The target is a CENP-V/GFA domain-containing protein from Alphaproteobacteria.

Target sequence: MRGHCLCGAIAFEVDGPAQACVVCHCESCRRQCSAPMTSYIGVLNGQWRWLSKLPKVFNSSPGVERTFCDHCGTPLSFRSKNMSDVMHFFAAAMEEPEKFAPTLHVAFEEKLPWLKLADNLPTRFGPDYTKD

Starting minibinder sequence: SLKKLSPESQEILRQILELLIALRQARQSGASEDTIARLYKAIMKLLRKLMRKNNLSADEIAEQMFALLRSAGYSEEAVKRYTKMARRFAAFAF

Here is the predicted structure of the unmutated complex.
Amino acid sequence: MRGHCLCGAIAFEVDGPAQACVVCHCESCRRQCSAPMTSYIGVLNGQWRWLSKLPKVFNSSPGVERTFCDHCGTPLSFRSKNMSDVMHFFAAAMEEPEKFAPTLHVAFEEKLPWLKLADNLPTRFGPDYTKD
Amino acid sequence: SLKKLSPESQEILRQILELLIALRQARQSGASEDTIARLYKAIMKLLRKLMRKNNLSADEIAEQMFALLRSAGYSEEAVKRYTKMARRFAAFAF
Repeated sequence: MRGHCLCGAIAFEVDGPAQACVVCHCESCRRQCSAPMTSYIGVLNGQWRWLSKLPKVFNSSPGVERTFCDHCGTPLSFRSKNMSDVMHFFAAAMEEPEKFAPTLHVAFEEKLPWLKLADNLPTRFGPDYTKD
Repeated sequence: SLKKLSPESQEILRQILELLIALRQARQSGASEDTIARLYKAIMKLLRKLMRKNNLSADEIAEQMFALLRSAGYSEEAVKRYTKMARRFAAFAF
């Protein structure tokens, strides 16, 4: 399945089903996209590729890469070396975004208070610090 | 190598540890979701402040927390727990 930036200069492909599809309320994703919330998919390394021109990279902190199109400004993805086996693509950049319905709200503690949601999706706070 | 933090940044690191301890205690005691959310939010706010001010990665936060916990005489189990917690929260800071 494919996605691209607004102008089409940056395109990518994802093989098989996403590992996760979530709505994120964290401040960092809100700033990257200038949006009240974001939706993204998690994809294992080896199951995604850039198809043509590579995106521009912004290192928002050591070990965190956030990509965007340097022509139209579209934010496309982010990844962290602390979750080094996964790339995150913003679902709105997919050609068929309706196929990537989120199943979970994450970083829900950071949801903007004026944002009212009517879905019945489960919610989680920040990272799962109990894992491992 | 371990970055040397200013006294102000060391105090922020200690406050993050206190909040991580409080969060674990709150979850074990069945605290309300509102209480848990406030603790998460406070932890993230302080981590973003510390990491941005000092240009720290999540790995470097873990190193700072490890050193703090060891110097304060925490058990090996507590050192492992709170170092892991700090790393995981820091990974979501940016």

Every structure and outcome described here was predicted by computer rather than measured in a lab.

## Mutant 1: L23W and F94R

With L23W and F94R installed, the design was predicted to be a far inferior binder. In the parent, L23 in helix 1 made no consistent target contact, while the terminal F94 rested on target S61 and hydrogen-bonded through its backbone to target R66. The mutant could not be placed reliably, so its contacts could not show which substitution was responsible. Both were dropped.

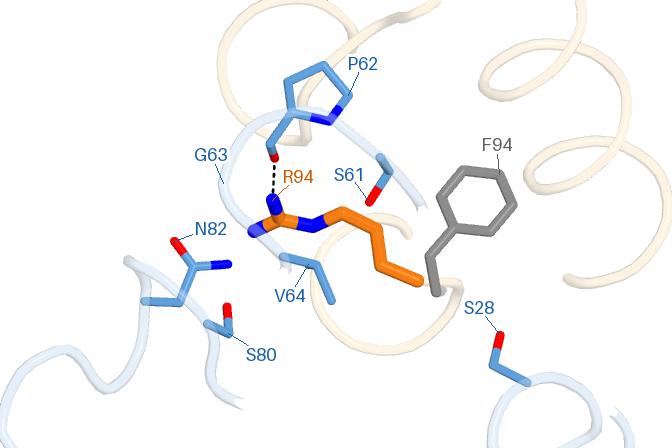
F94R near target S61, P62 and V64, with the old side chain gray, the new one orange and target residues blue. Dashes in these pictures mark polar contacts in a single prediction; only those that persist from model to model count as bonds in the text.

## Mutant 2: K41N

Put simply, K41N left the binder's predicted grip about as it was. The helix 2 lysine only grazed target E109, and asparagine likewise grazed target E109 and E110, suggesting that the charge contributed little. The parent was kept.

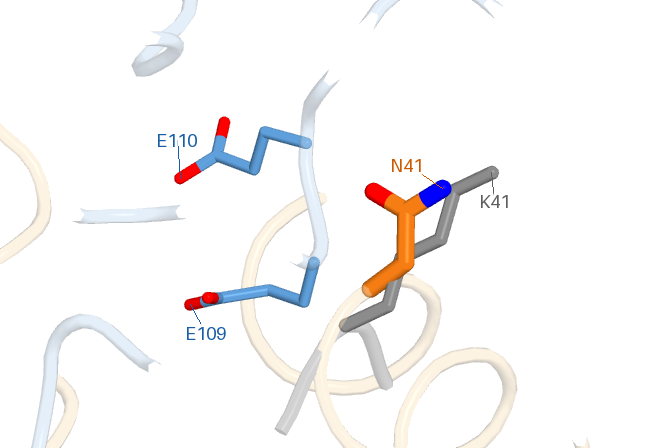
K41N beside target E109 and E110.

## Mutant 3: R87H and F92S

Next came R87H and F92S, both in helix 4. Predicted affinity was maintained, and neither was adopted. Position 87 gained a light touch on target N82, while position 92 traded packing against target M83 and P127 for a glancing contact with P127. New bonds from binder K84 to target D132 and from binder R88 to the backbone of target D128 may have offset the lost ring.

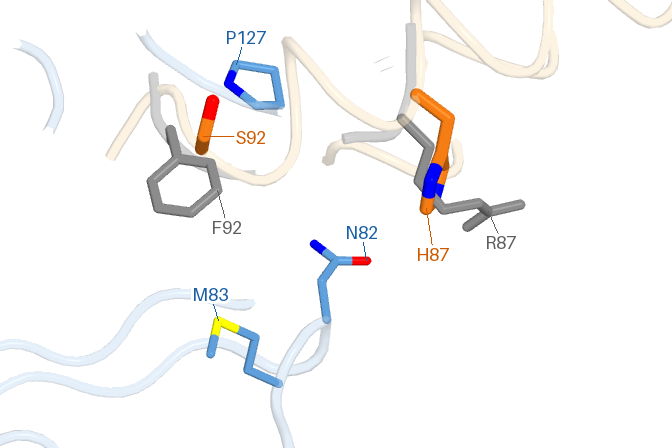
R87H and F92S with target N82, M83 and P127.

## Mutant 4: R88Y and F89L

The mutant carrying R88Y and F89L was predicted to bind more weakly than the parent and was set aside. Both original helix 4 residues lay against target P127. Disturbing that packing may have hurt, but the mutant had no dependable binding pose, and the two effects could not be separated.

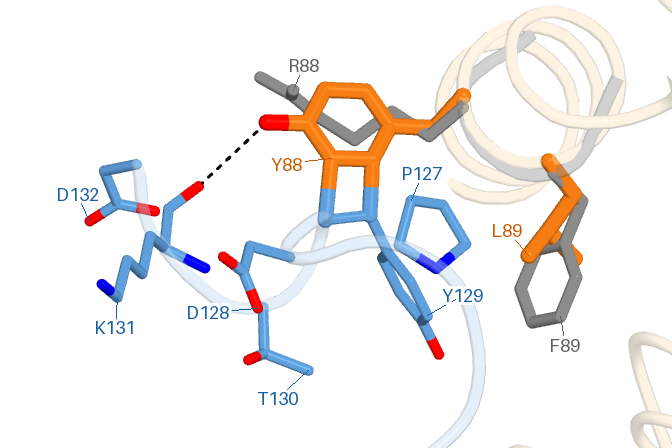
R88Y and F89L beside the target stretch from P127 to D132.

## Mutant 5: S57D and F94H

With S57D and F94H installed, the design was modelled as a superior binder and became the parent. Loop residue 57 left target P62 for a salt bridge with target K81, a natural partner for aspartate. Residue 94 moved from target S61 to sit against target C26, V64 and F78, keeping its backbone bond to R66 and adding one to S28. Binder R52 also gained a hydrogen bond to target S28, while binder A93 lost one. Either substitution, or both, could explain the gain.

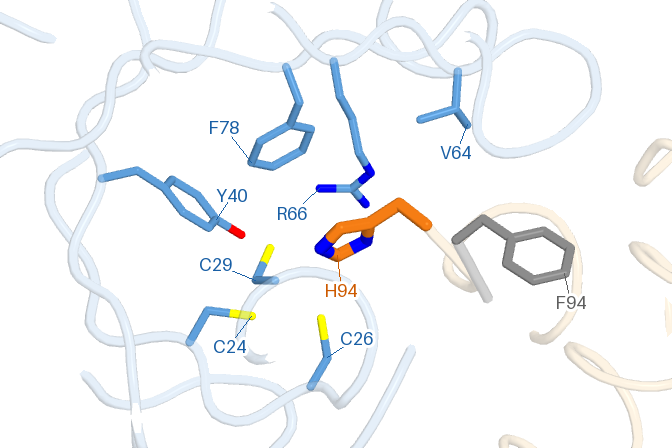
F94H among target C26, V64, R66 and F78.

## Mutant 6: R27K and A37H

Together, R27K and A37H made the binder stick far less tightly in the prediction, so the parent stayed. Its R27 in helix 1 formed a salt bridge with target D128, and its A37 in helix 2 sat against target E109 and F125. The mutant gave no trustworthy arrangement for comparison.

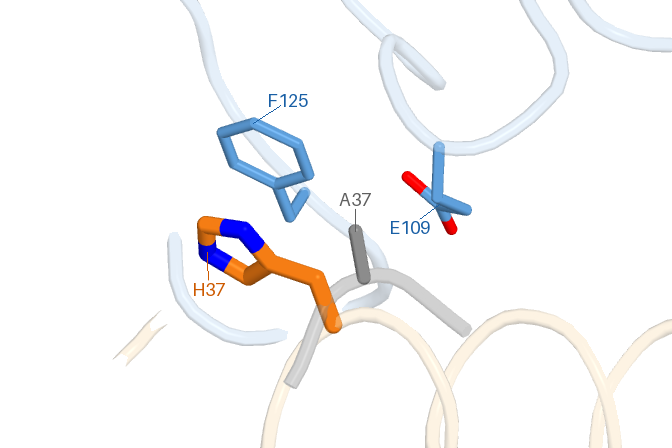
A37H next to target E109 and F125.

## Mutant 7: R52N and F89L

R52N was paired with F89L. Predicted affinity worsened, and both were discarded. Binder R52 in helix 2 had hydrogen-bonded to target S28, and binder F89 had leaned on target P127; the new contacts were uncertain. F89L had now appeared in two weaker mutants, though never alone.

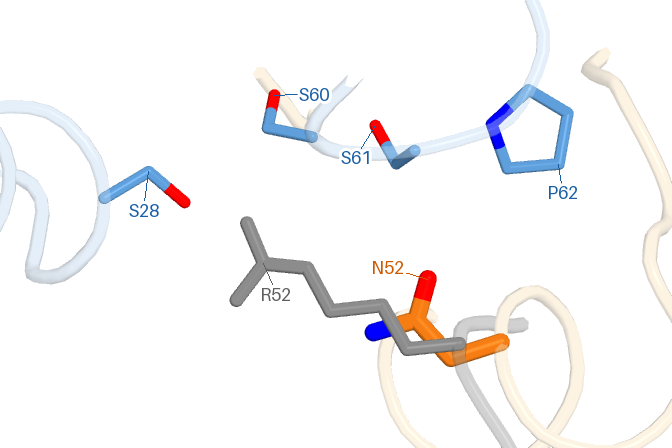
R52N near target S28, S60, S61 and P62.

## Mutant 8: R27K

Evaluated alone, R27K gave stronger predicted binding than the parent and was carried forward. Lysine kept the salt bridge to target D128, and binder R52 gained a hydrogen bond to the backbone of target S60. The shorter cation may fit better, although the contacts did not show why. The result also implicated A37H in mutant 6, perhaps because histidine crowded a space suited to alanine.

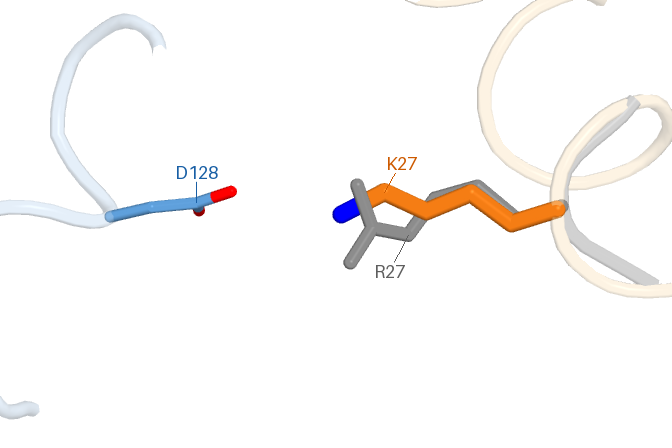
R27K with target D128.

## Mutant 9: A93V

With A93V installed, the design was predicted to be a far superior binder and became the parent. Alanine in the terminal loop had no consistent target contact, and valine only brushed target S61 and V64, which hardly explained so large a gain. Elsewhere, binder R48 exchanged a hydrogen bond to target S28 for a salt bridge with target E27, and the backbone of binder H94 switched from target S28 to S60. Branched valine restricts backbone motion, so it may have steadied the tail.

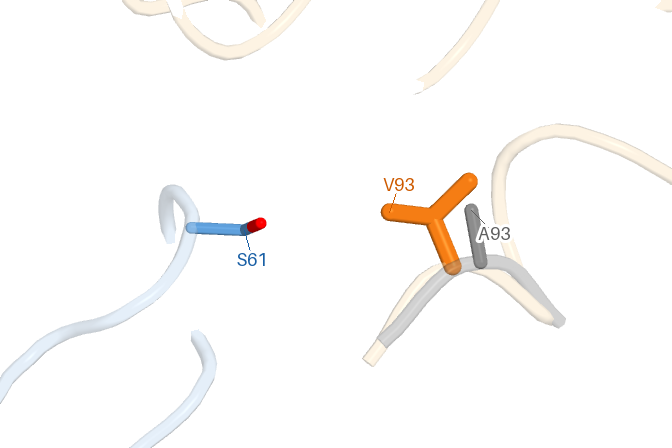
A93V beside target S61.

## Mutant 10: F92W

In short, F92W left the modelled binder sticking about as before, and it was not retained. Both rings lay against target A107, G126 and P127, with tryptophan reaching V106 instead of Y129. Binder E33 and R88 lost contacts, so the extra bulk seemed only to rearrange the interface.

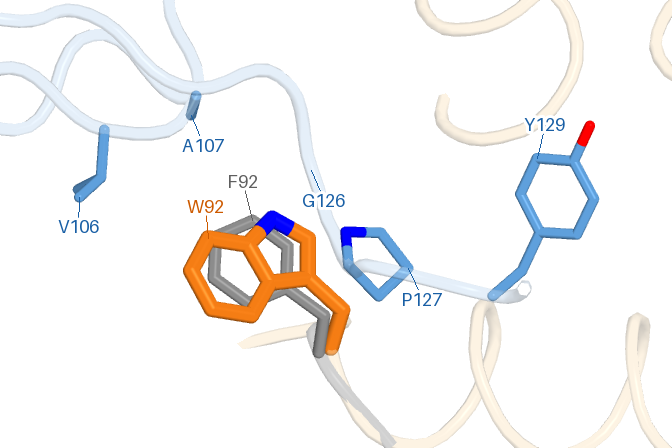
F92W among target V106, A107, G126, P127 and Y129.

## Mutant 11: E33D and R52A

E33D and R52A were combined in helix 2. Predicted affinity worsened sharply, and the parent stood. The shorter aspartate kept only a faint contact with target F125. Alanine lost all of arginine's hydrogen bonds, to target S28, S61 and the S60 backbone, and binder H94 also let go of S60. Losing that network seemed the likelier cause, but neither substitution was tested alone.

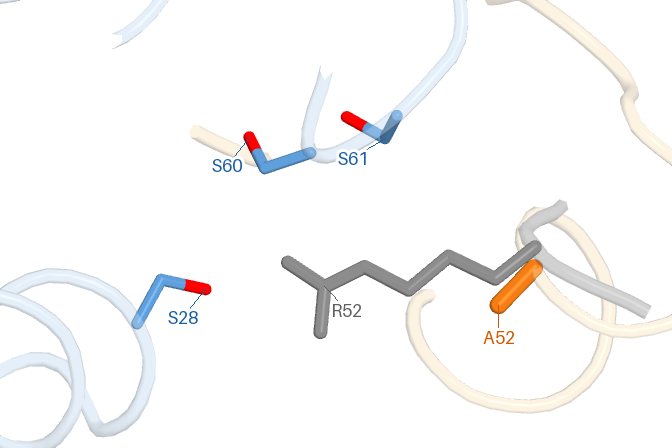
R52A with target S28, S60 and S61.

## Mutant 12: K27M

The K27M mutant was computed to bind more weakly than the parent and was rejected. Methionine, similar in size to lysine but uncharged, lost the salt bridge to target D128. Binder Y40 and R88 also lost contact with D128, suggesting that a positive charge here helped organize the whole patch.

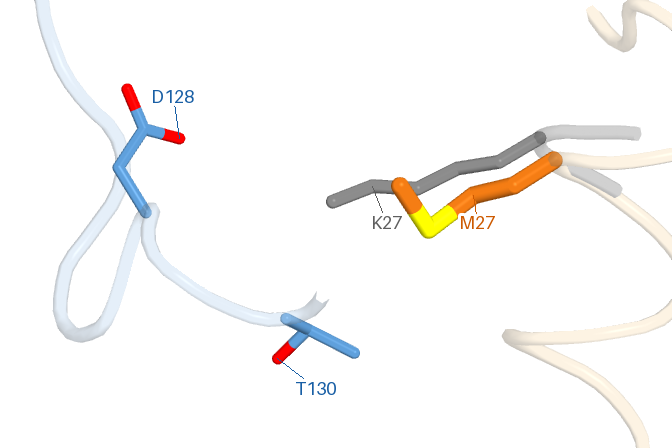
K27M near target D128 and T130.

## Mutant 13: K41A

With K41A installed, the design was predicted to be an equivalent binder, and lysine stayed. Alanine rested against target E109 just as lysine had. Like K41N, this suggested that the position needed neither length nor charge.

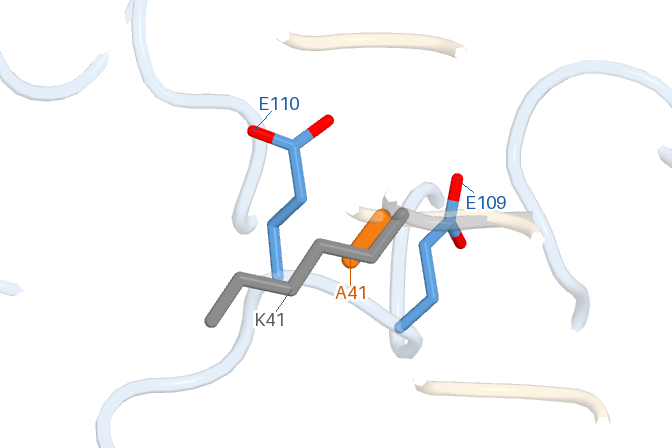
K41A beside target E109 and E110.

## Mutant 14: D57E

Put simply, D57E made little difference to how tightly the binder was expected to stick. Glutamate packed against target P62 instead of K81 but preserved the K81 salt bridge, so the loop apparently accommodated either acid. Aspartate was kept.

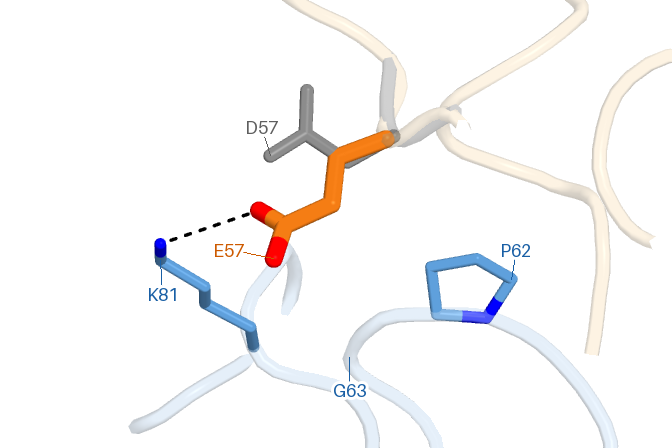
D57E with target P62, G63 and K81.

## Mutant 15: N55Q

N55Q lengthened a side chain in the same loop. Predicted affinity was maintained, and the parent was unchanged. Glutamine settled against target P62, which asparagine had only skimmed, while binder R88 lost its salt bridge to target D132. Closer local contact brought no evident net benefit.

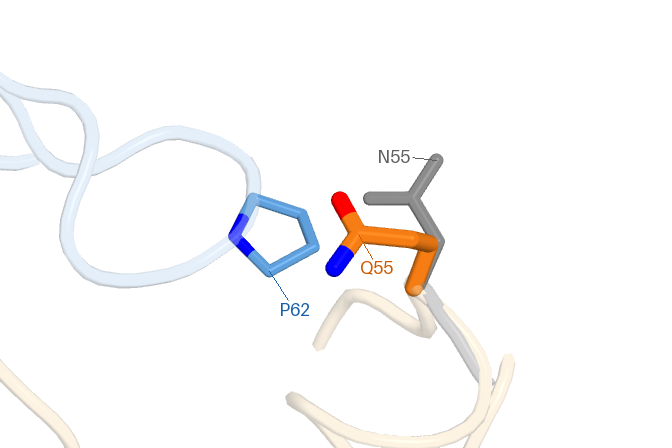
N55Q next to target P62.

## Mutant 16: H94K

On evaluation, H94K gave about the same predicted binding as the parent, so histidine remained. Lysine kept the packing against target C26 and F78 and the backbone bonds to S60 and R66, losing V64 but hydrogen-bonding to target Y40. Binder R88 and F92 shed some contacts. A ring thus seemed optional, perhaps because lysine's long carbon chain could cover a similar surface.

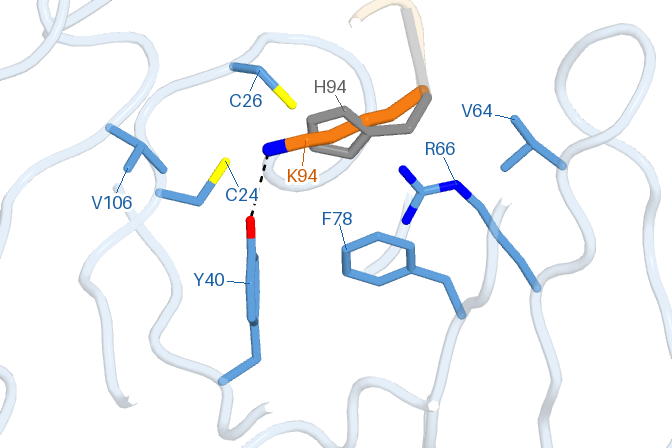
H94K among target C26, Y40, V64, R66 and F78.

## Mutant 17: R88G

With R88G installed, the design was modelled as an inferior binder and was not kept. Arginine had lain against target P127, hydrogen-bonded to its backbone and formed salt bridges with target D128 and D132. Glycine merely grazed P127, and binder F92 lost contact with target Y129. The missing interactions probably mattered, and glycine may also have loosened helix 4.

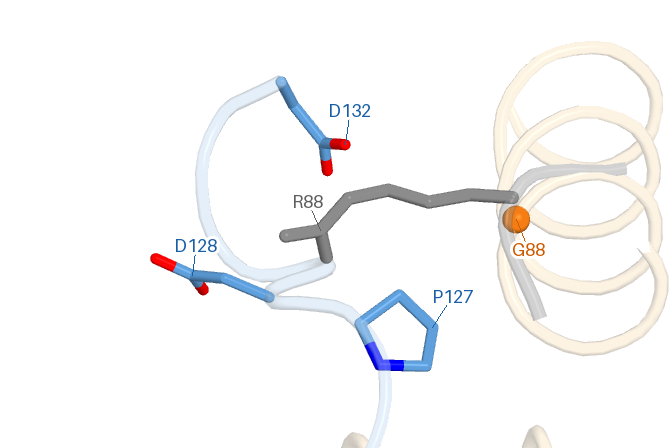
R88G with target P127, D128 and D132.

## Mutant 18: E11A

E11A left the predicted grip essentially unchanged and was not adopted. Neither side chain at this helix 1 position made lasting contact with the target, which probably explained the indifference.

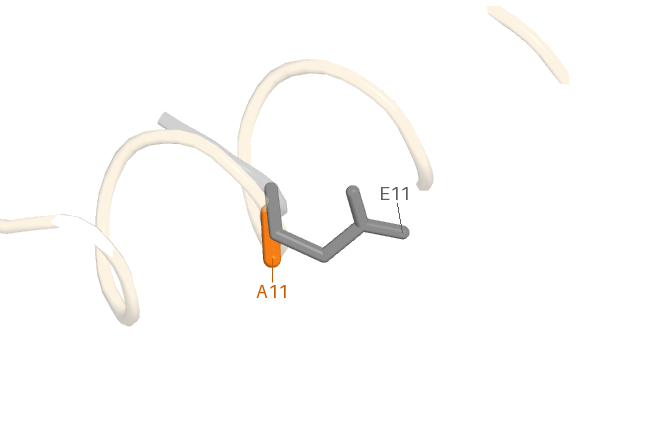
E11A, with no target residue close enough to be drawn.

## The best design and what the target favors

The best design was mutant 9, carrying R27K, S57D, A93V and F94H, and it was predicted to bind far better than the start.

Final sequence: SLKKLSPESQEILRQILELLIALRQAKQSGASEDTIARLYKAIMKLLRKLMRKNNLDADEIAEQMFALLRSAGYSEEAVKRYTKMARRFAAFVH

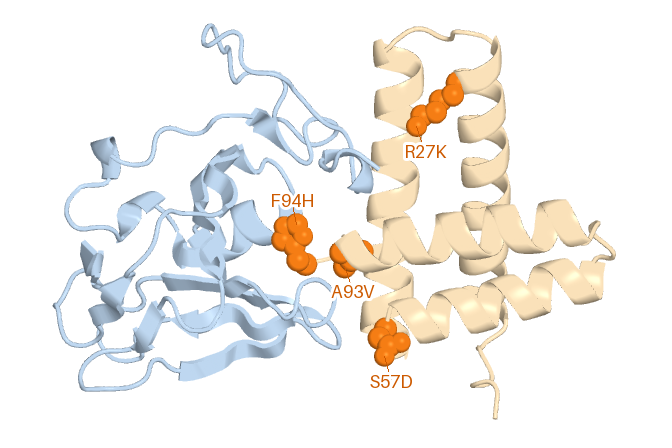
The whole final complex, with the target pale blue, the binder pale orange and the side chains that differ from the start as orange spheres.

The predictions favor positive side chains facing target D128 and D132: lysine at binder position 27 and arginine at 88. They also favor valine at 93, followed by histidine or lysine at 94 to pack against target C26 and F78 while the backbone bonds to target S60 and R66.

With less direct support, they favor a long hydrogen-bond donor such as arginine at binder position 52, an acid at 57 opposite target K81, and a small residue at 37. In the best model, binder E33, I36, Y40, F89 and F92 covered the target stretch from F125 to Y129, and binder R48 paired with target E27 and E110. Binder positions 11, 41, 55 and 92 tolerated the substitutions tried.

The predictions argue against removing the charge at binder position 27 or the side chain at 88 and, more tentatively, against enlarging residue 37, shortening residue 52 or replacing the ring at 89.